# Side-chain requirements for a minibinder against an immunity repressor

This site on the immunity repressor mixes hydrophobic side chains with charged and polar ones. A binder must cover the nonpolar surface without stripping water from neighboring polar groups and leaving them unpartnered.

Target sequence: MATNDQDVALLQQVIAAELRAARARTGRTQEEVADLTGYHRSTVNRLLGGTRKVDVLQLIDLAKALDTTPGEILDAAQREYERKKDTGPDPK

Starting binder, 67 residues: MSARERGIEEVRRKAREFIRKGGFRGARVIIILLQQIVRRYVRRDPPIARQARELIEEIRELLRRAQ

Structure prediction before any mutation:
Amino acid sequence: MATNDQDVALLQQVIAAELRAARARTGRTQEEVADLTGYHRSTVNRLLGGTRKVDVLQLIDLAKALDTTPGEILDAAQREYERKKDTGPDPK
Amino acid sequence: MSARERGIEEVRRKAREFIRKGGFRGARVIIILLQQIVRRYVRRDPPIARQARELIEEIRELLRRAQ
């Protein structure tokens, strides 16, 4: 029923990391991303830094500004989230 | 259709894809992101909050049927 708060926190950090990786691939600055999204620069900084939770609309806007898609970010985030949750003694 | 509406349709499509491929955690990830929309916008933009709520229920139903 209820989602584990630690799972939510981990997920948000993974999404922020995937967004940072996407930004690095474009070579865009946070200010350029702010210009492209219309967000304040501090909002972009917080979303990519993982100190502000990303919602689905922000994911959509950021993905476009970073030359990727919400689907690609979600795919990468799911794989990394599962890897971190399933880090055991014998991963397949 | 607005850019936000197109984006929500893309998210719906991805959620259905995750479920079809057995990526049920991915579909639950999408639910969490949609819940943030409901919390943030129920007062400021009721139509988008309602749309997010409806999509959450769609994804939950698809998860129930796939399991």

The structures and outcomes below are model predictions, and experiments might show different effects on binding.

The starting binder uses mainly its first two helices to cover target Leu11, Ile15, Val56, Leu57 and Leu74, and it forms salt bridges with target Asp55 and Asp75. Each trial makes one substitution in the template, the best binder so far, and only a superior variant is carried forward.

## 1. Arg4 to His

Binder Arg4, in helix 1, rests against target Leu57. With histidine, computed binding goes up, and this variant becomes the template. His4 keeps the leucine contact and adds a hydrogen bond to target Asp61, the likely source of the gain.

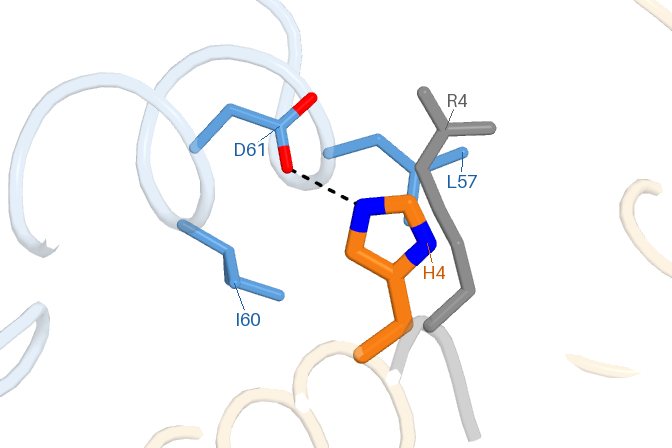
Arg4 to His, with the old side chain in gray, the new one in orange, and target Leu57, Ile60 and Asp61 in blue. In every panel, a dashed line is a polar contact in that particular model; a bond that most other predictions lack is treated as absent in the text.

## 2. Ile8 to Leu

One turn along helix 1, binder Ile8 also touches target Leu57. The leucine variant is inferior by the score. Leu8 retains that contact, while binder Gln36 leaves target Asp55 and hydrogen-bonds to target Gln12. These shifts do not clearly explain the decline.

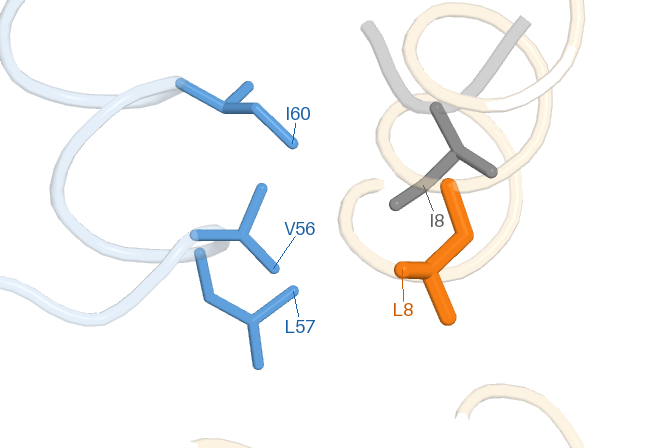
Ile8 to Leu, beside target Val56, Leu57 and Ile60.

## 3. Glu10 to Asp

In helix 1, binder Glu10 only grazes target Thr69, Pro70 and Gly71. Computed binding goes down with aspartate, which keeps just a faint contact with Pro70. Since the charge is unchanged, the shorter reach may be responsible.

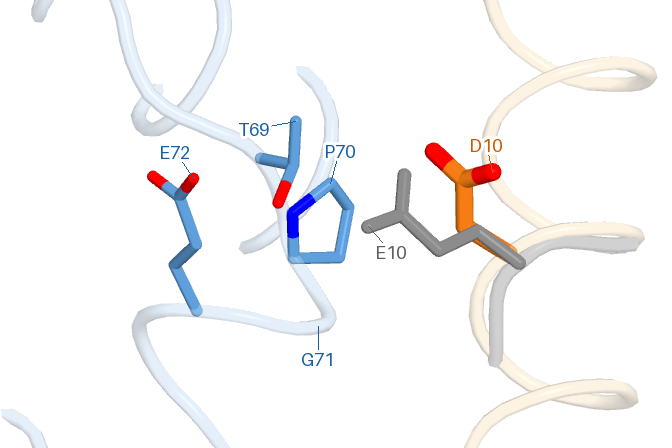
Glu10 to Asp, near target Thr69, Pro70 and Gly71.

## 4. His4 to Leu

The template's His4 touches target Leu57 and hydrogen-bonds to target Asp61. Leucine proves far inferior by the score. It still meets Leu57 but cannot form the hydrogen bond. Binder Lys14 also loses its salt bridge to target Asp75, and binder Phe18 and Leu34 lose contact with target Gln78 and Val56, respectively. The bond to Asp61, made by neither arginine nor leucine, may help seat the whole binder.

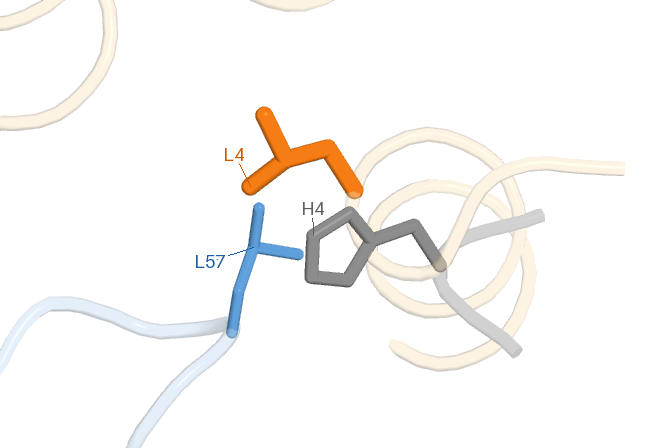
His4 to Leu at target Leu57, with the old binder overlaid on the new pose.

## 5. Arg40 to Tyr

From helix 2, binder Arg40 forms a salt bridge with target Asp55 and hydrogen bonds with target Gln58 and the backbone of target Lys53. Tyrosine sends computed binding sharply down. It finds no stable contact, and binder Gln36 separates from Lys53 and Asp55. A neutral ring probably cannot replace a guanidinium group, which supplies both positive charge and several hydrogen-bond donors.

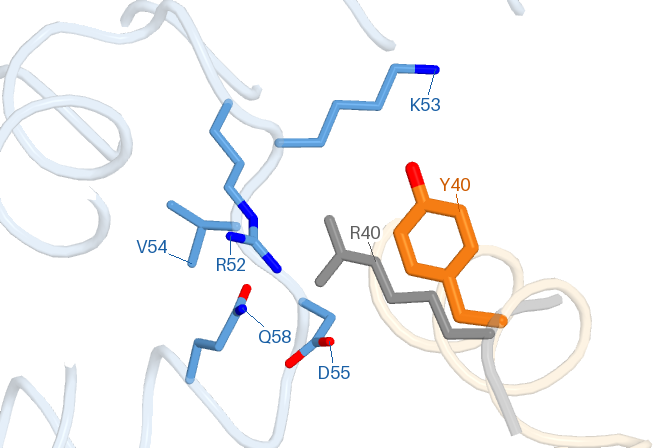
Arg40 to Tyr, facing target Lys53, Asp55 and Gln58.

## 6. Leu33 to Ile

Binder Leu33, midway along helix 2, lies against target Ile15 and Val56. By the score, its isomer is far inferior. Ile33 keeps Val56 but touches target Leu11 in place of Ile15. Shape appears to matter here, as branching closer to the backbone puts the same hydrophobic bulk in a different place.

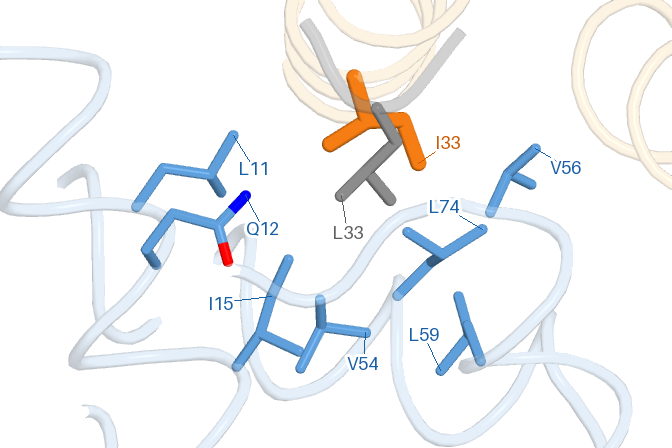
Leu33 to Ile, among target Leu11, Ile15 and Val56.

## 7. Arg25 to Pro

Near the start of helix 2, binder Arg25 contacts target Glu82 and Lys85. Proline is superior by the score and enters the template. Its ring sits against target Tyr81 instead. Proline often suits a helix's first turn, so it may steady the backbone while offering the aromatic ring a nonpolar partner.

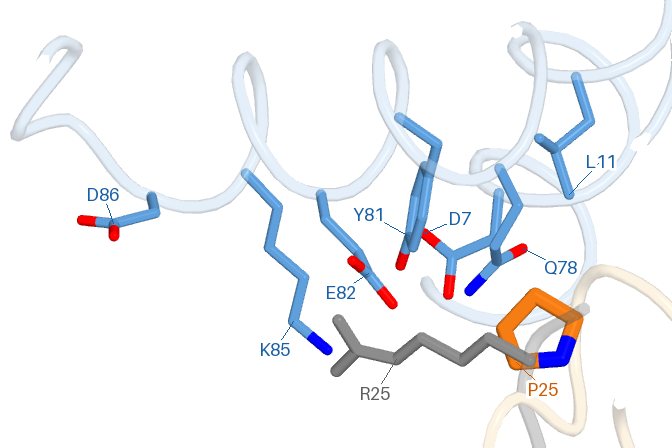
Arg25 to Pro, near target Tyr81, Glu82 and Lys85.

## 8. Val29 to Glu

Binder Val29, in helix 2, touches target Leu11. Glutamate leaves computed binding about level, so valine stays. Glu29 meets the same leucine, perhaps through its methylene groups while the carboxylate remains in water.

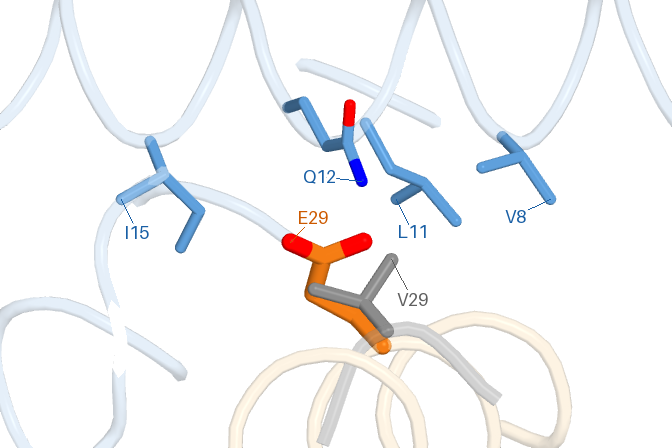
Val29 to Glu, opposite target Val8, Leu11, Gln12 and Ile15.

## 9. Arg28 to Lys

Binder Arg28, also in helix 2, has no persistent partner on the target. The lysine variant is comparable by the score and is not retained. Lys28 touches target Met1, while binder Glu10 loses a hydrogen bond to target Thr69. These changes may offset each other or simply matter little.

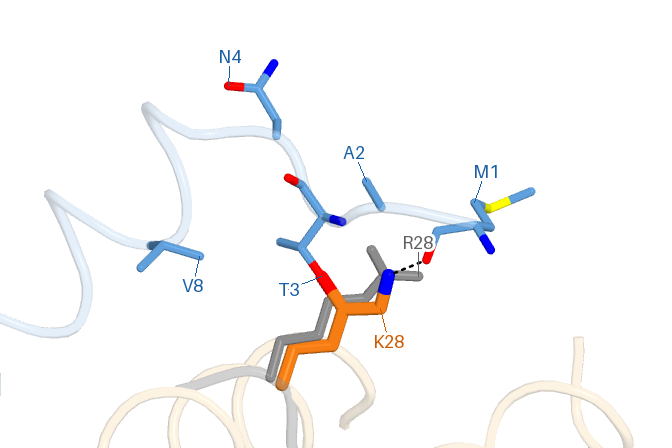
Arg28 to Lys, near target Met1, Asn4 and Val8.

## 10. Pro25 to Glu

The template's Pro25 leans on target Tyr81. Computed binding goes down with glutamate, although Glu25 keeps that contact and adds a salt bridge to target Lys85. Proline thus outranks flexible residues of either charge, suggesting that its rigidity is worth more here than an ion pair.

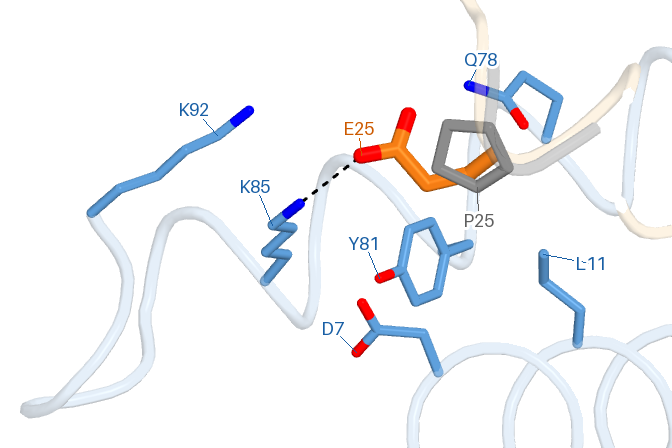
Pro25 to Glu, beside target Tyr81 and Lys85.

## 11. Phe18 to Gln

Binder Phe18, in helix 1, covers target Leu74 and Gln78. The substitution is far inferior by the score. Glutamine hydrogen-bonds to target Asp75 and Gln78 but gives up Leu74. Binder Lys14 also loses that leucine, and binder Pro25 loses target Tyr81. The new polar bonds apparently cannot repay the lost hydrophobic burial.

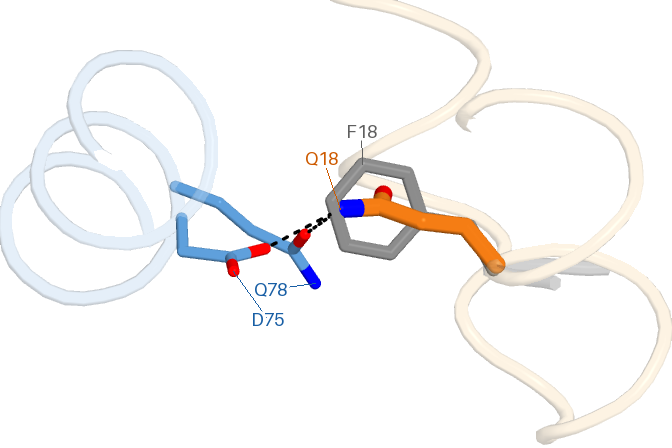
Phe18 to Gln near target Asp75 and Gln78, with the old binder overlaid on the new pose.

## 12. Gly23 to Phe

Binder Gly23, in the loop between helices 1 and 2, scarcely reaches target Gln78. Computed binding goes up, and phenylalanine joins the template. Its ring contacts target Leu11, Gln78 and Tyr81, probably filling space that glycine leaves empty. Nearby, binder Lys21 and Arg28 gain hydrogen bonds to target Gln78 and Asn4, respectively, and binder Pro25 meets target Asp7.

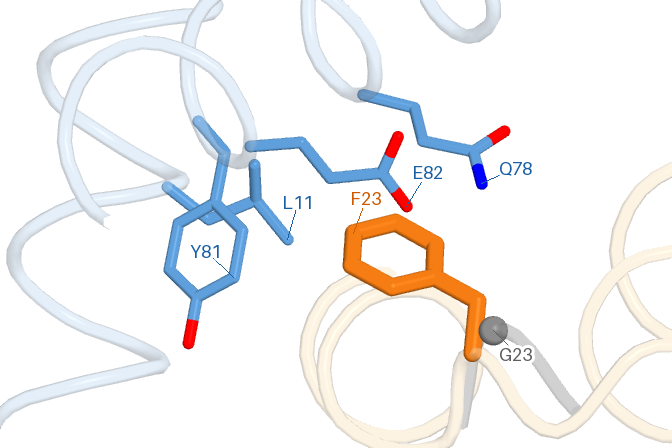
Gly23 to Phe, among target Leu11, Gln78 and Tyr81.

## 13. Ile8 to Leu

This substitution recurs in a template that now carries Pro25 and Phe23, with binder Ile8 still against target Leu57. Computed binding is essentially unchanged, and isoleucine remains. Leu8 shifts to target Val56 while binder Ile48, in helix 3, takes up contact with Leu57. That compensation may explain why the earlier penalty is absent.

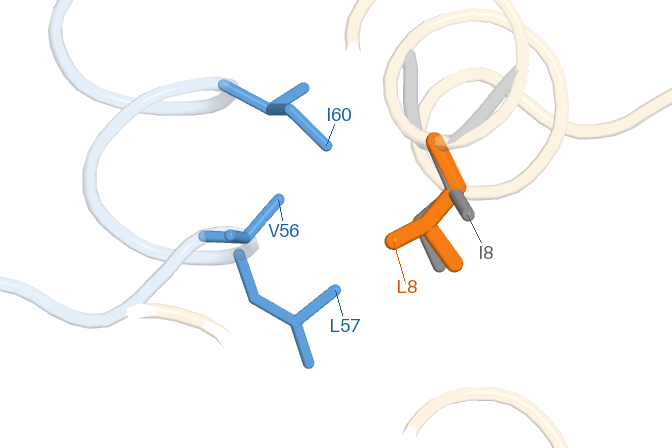
Ile8 to Leu, shown with target Val56, Leu57 and Ile60.

## 14. Val29 to Tyr

Binder Val29 now touches target Val8, Leu11, Gln12 and Ile15. Tyrosine is about equal by the score and is not adopted. It keeps these partners and adds target Lys53. Binder Arg28 gains a salt bridge to target Asp7, but binder Phe23 loses target Leu11. Binder Leu33 gains target Lys53 and Val54 while losing a backbone hydrogen bond to target Val56. The larger ring seems to redistribute contacts without net benefit.

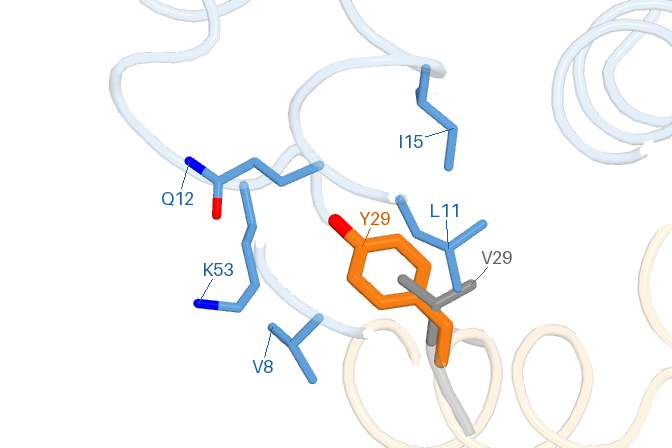
Val29 to Tyr, opposite target Val8, Leu11, Gln12, Ile15 and Lys53.

## 15. Leu34 to Pro

Within helix 2, binder Leu34 rests on target Val56. With proline, computed binding goes down. The Val56 contact persists and binder Ile48 gains target Leu57, but binder Val29 and Gln36 lose target Ile15 and Asp55, respectively. Proline lacks the amide hydrogen needed in mid-helix, so it probably distorts this segment.

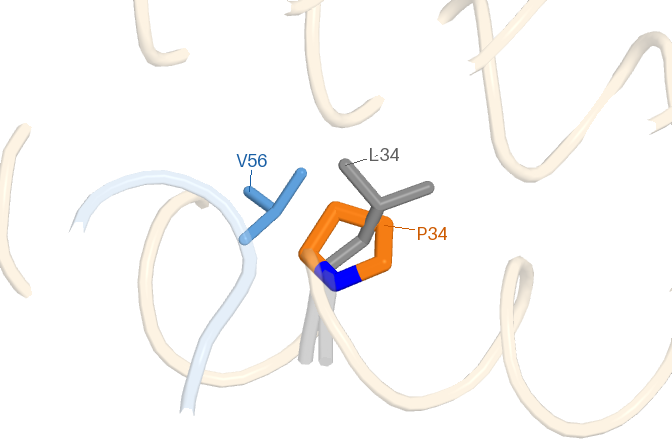
Leu34 to Pro, beside target Val56.

## 16. Lys21 to His

At the end of helix 1, binder Lys21 hydrogen-bonds to target Gln78. Histidine makes little difference by the score, so lysine stays. His21 has no lasting target contact, and the bond from binder Arg28 to target Asn4 also disappears, suggesting that both hydrogen bonds contribute little.

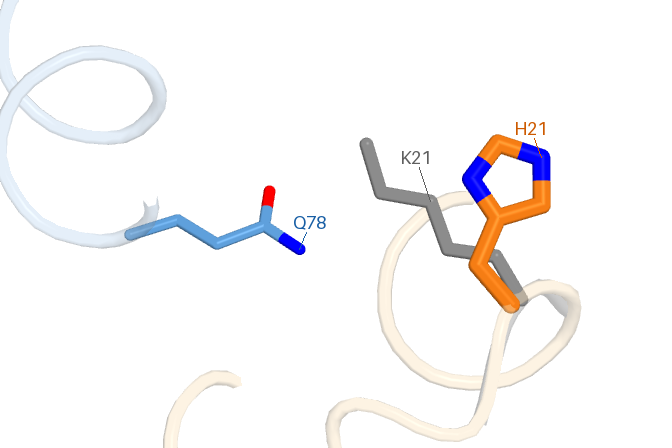
Lys21 to His, near target Gln78.

## 17. Ile37 to Ala

Binder Ile37, in helix 2, spans target Asp55, Val56 and Leu57. Alanine is superior by the score and is carried forward. It touches only Asp55, while binder Ile48 now reaches Leu57. Binder Val29 loses target Gln12, and binder Leu33 loses target Asp55. A smaller side chain may relieve crowding, although the contacts alone do not establish this.

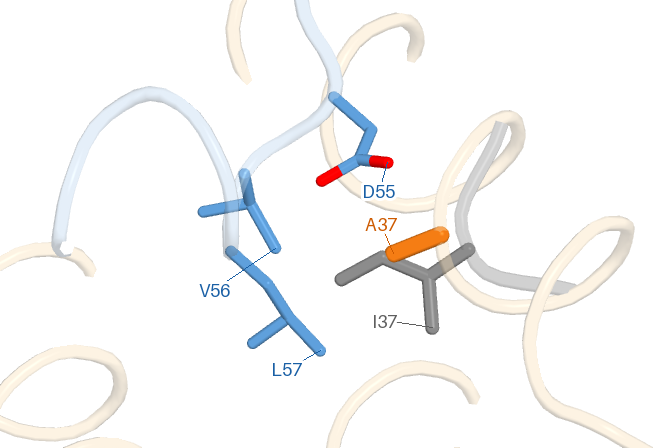
Ile37 to Ala, facing target Asp55, Val56 and Leu57.

## The resulting design and the preferences of the site

The best design combines Arg4 to His, Gly23 to Phe, Arg25 to Pro and Ile37 to Ala. It is far superior to the starting binder by the score, and its interface is predicted with confidence.

Final sequence: MSAHERGIEEVRRKAREFIRKGFFPGARVIIILLQQAVRRYVRRDPPIARQARELIEEIRELLRRAQ

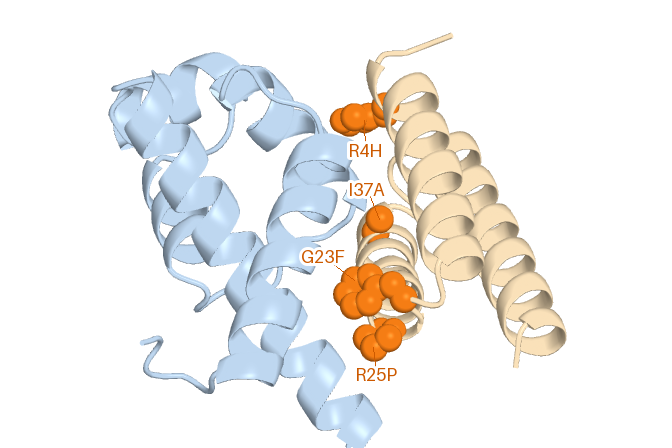
The final complex, with the target in pale blue, the binder in pale orange, and side chains that differ from the start as orange spheres.

The predictions favor a closely fitted hydrophobic center: binder Phe18 over target Leu74, Phe23 against target Leu11 and Tyr81, and Leu33 on target Val56. Around it, they favor specific polar partners, chiefly binder His4 for target Asp61 and binder Arg40 for target Asp55 and Gln58. They also prefer the reach of glutamate at binder position 10, proline at 25 and a small alanine at 37. Binder positions 21, 28 and 29 tolerate the alternatives tried, whereas leucine at 8 is at best neutral.

The predictions disfavor replacing binder His4 or Arg40 with residues that abandon their polar partners, trading the Phe18 ring for an amide, moving the side-chain branch at 33, and placing proline in mid-helix at 34. Additional contacts do not reliably raise computed binding, which appears to depend more on how well each side chain fits its patch of the target.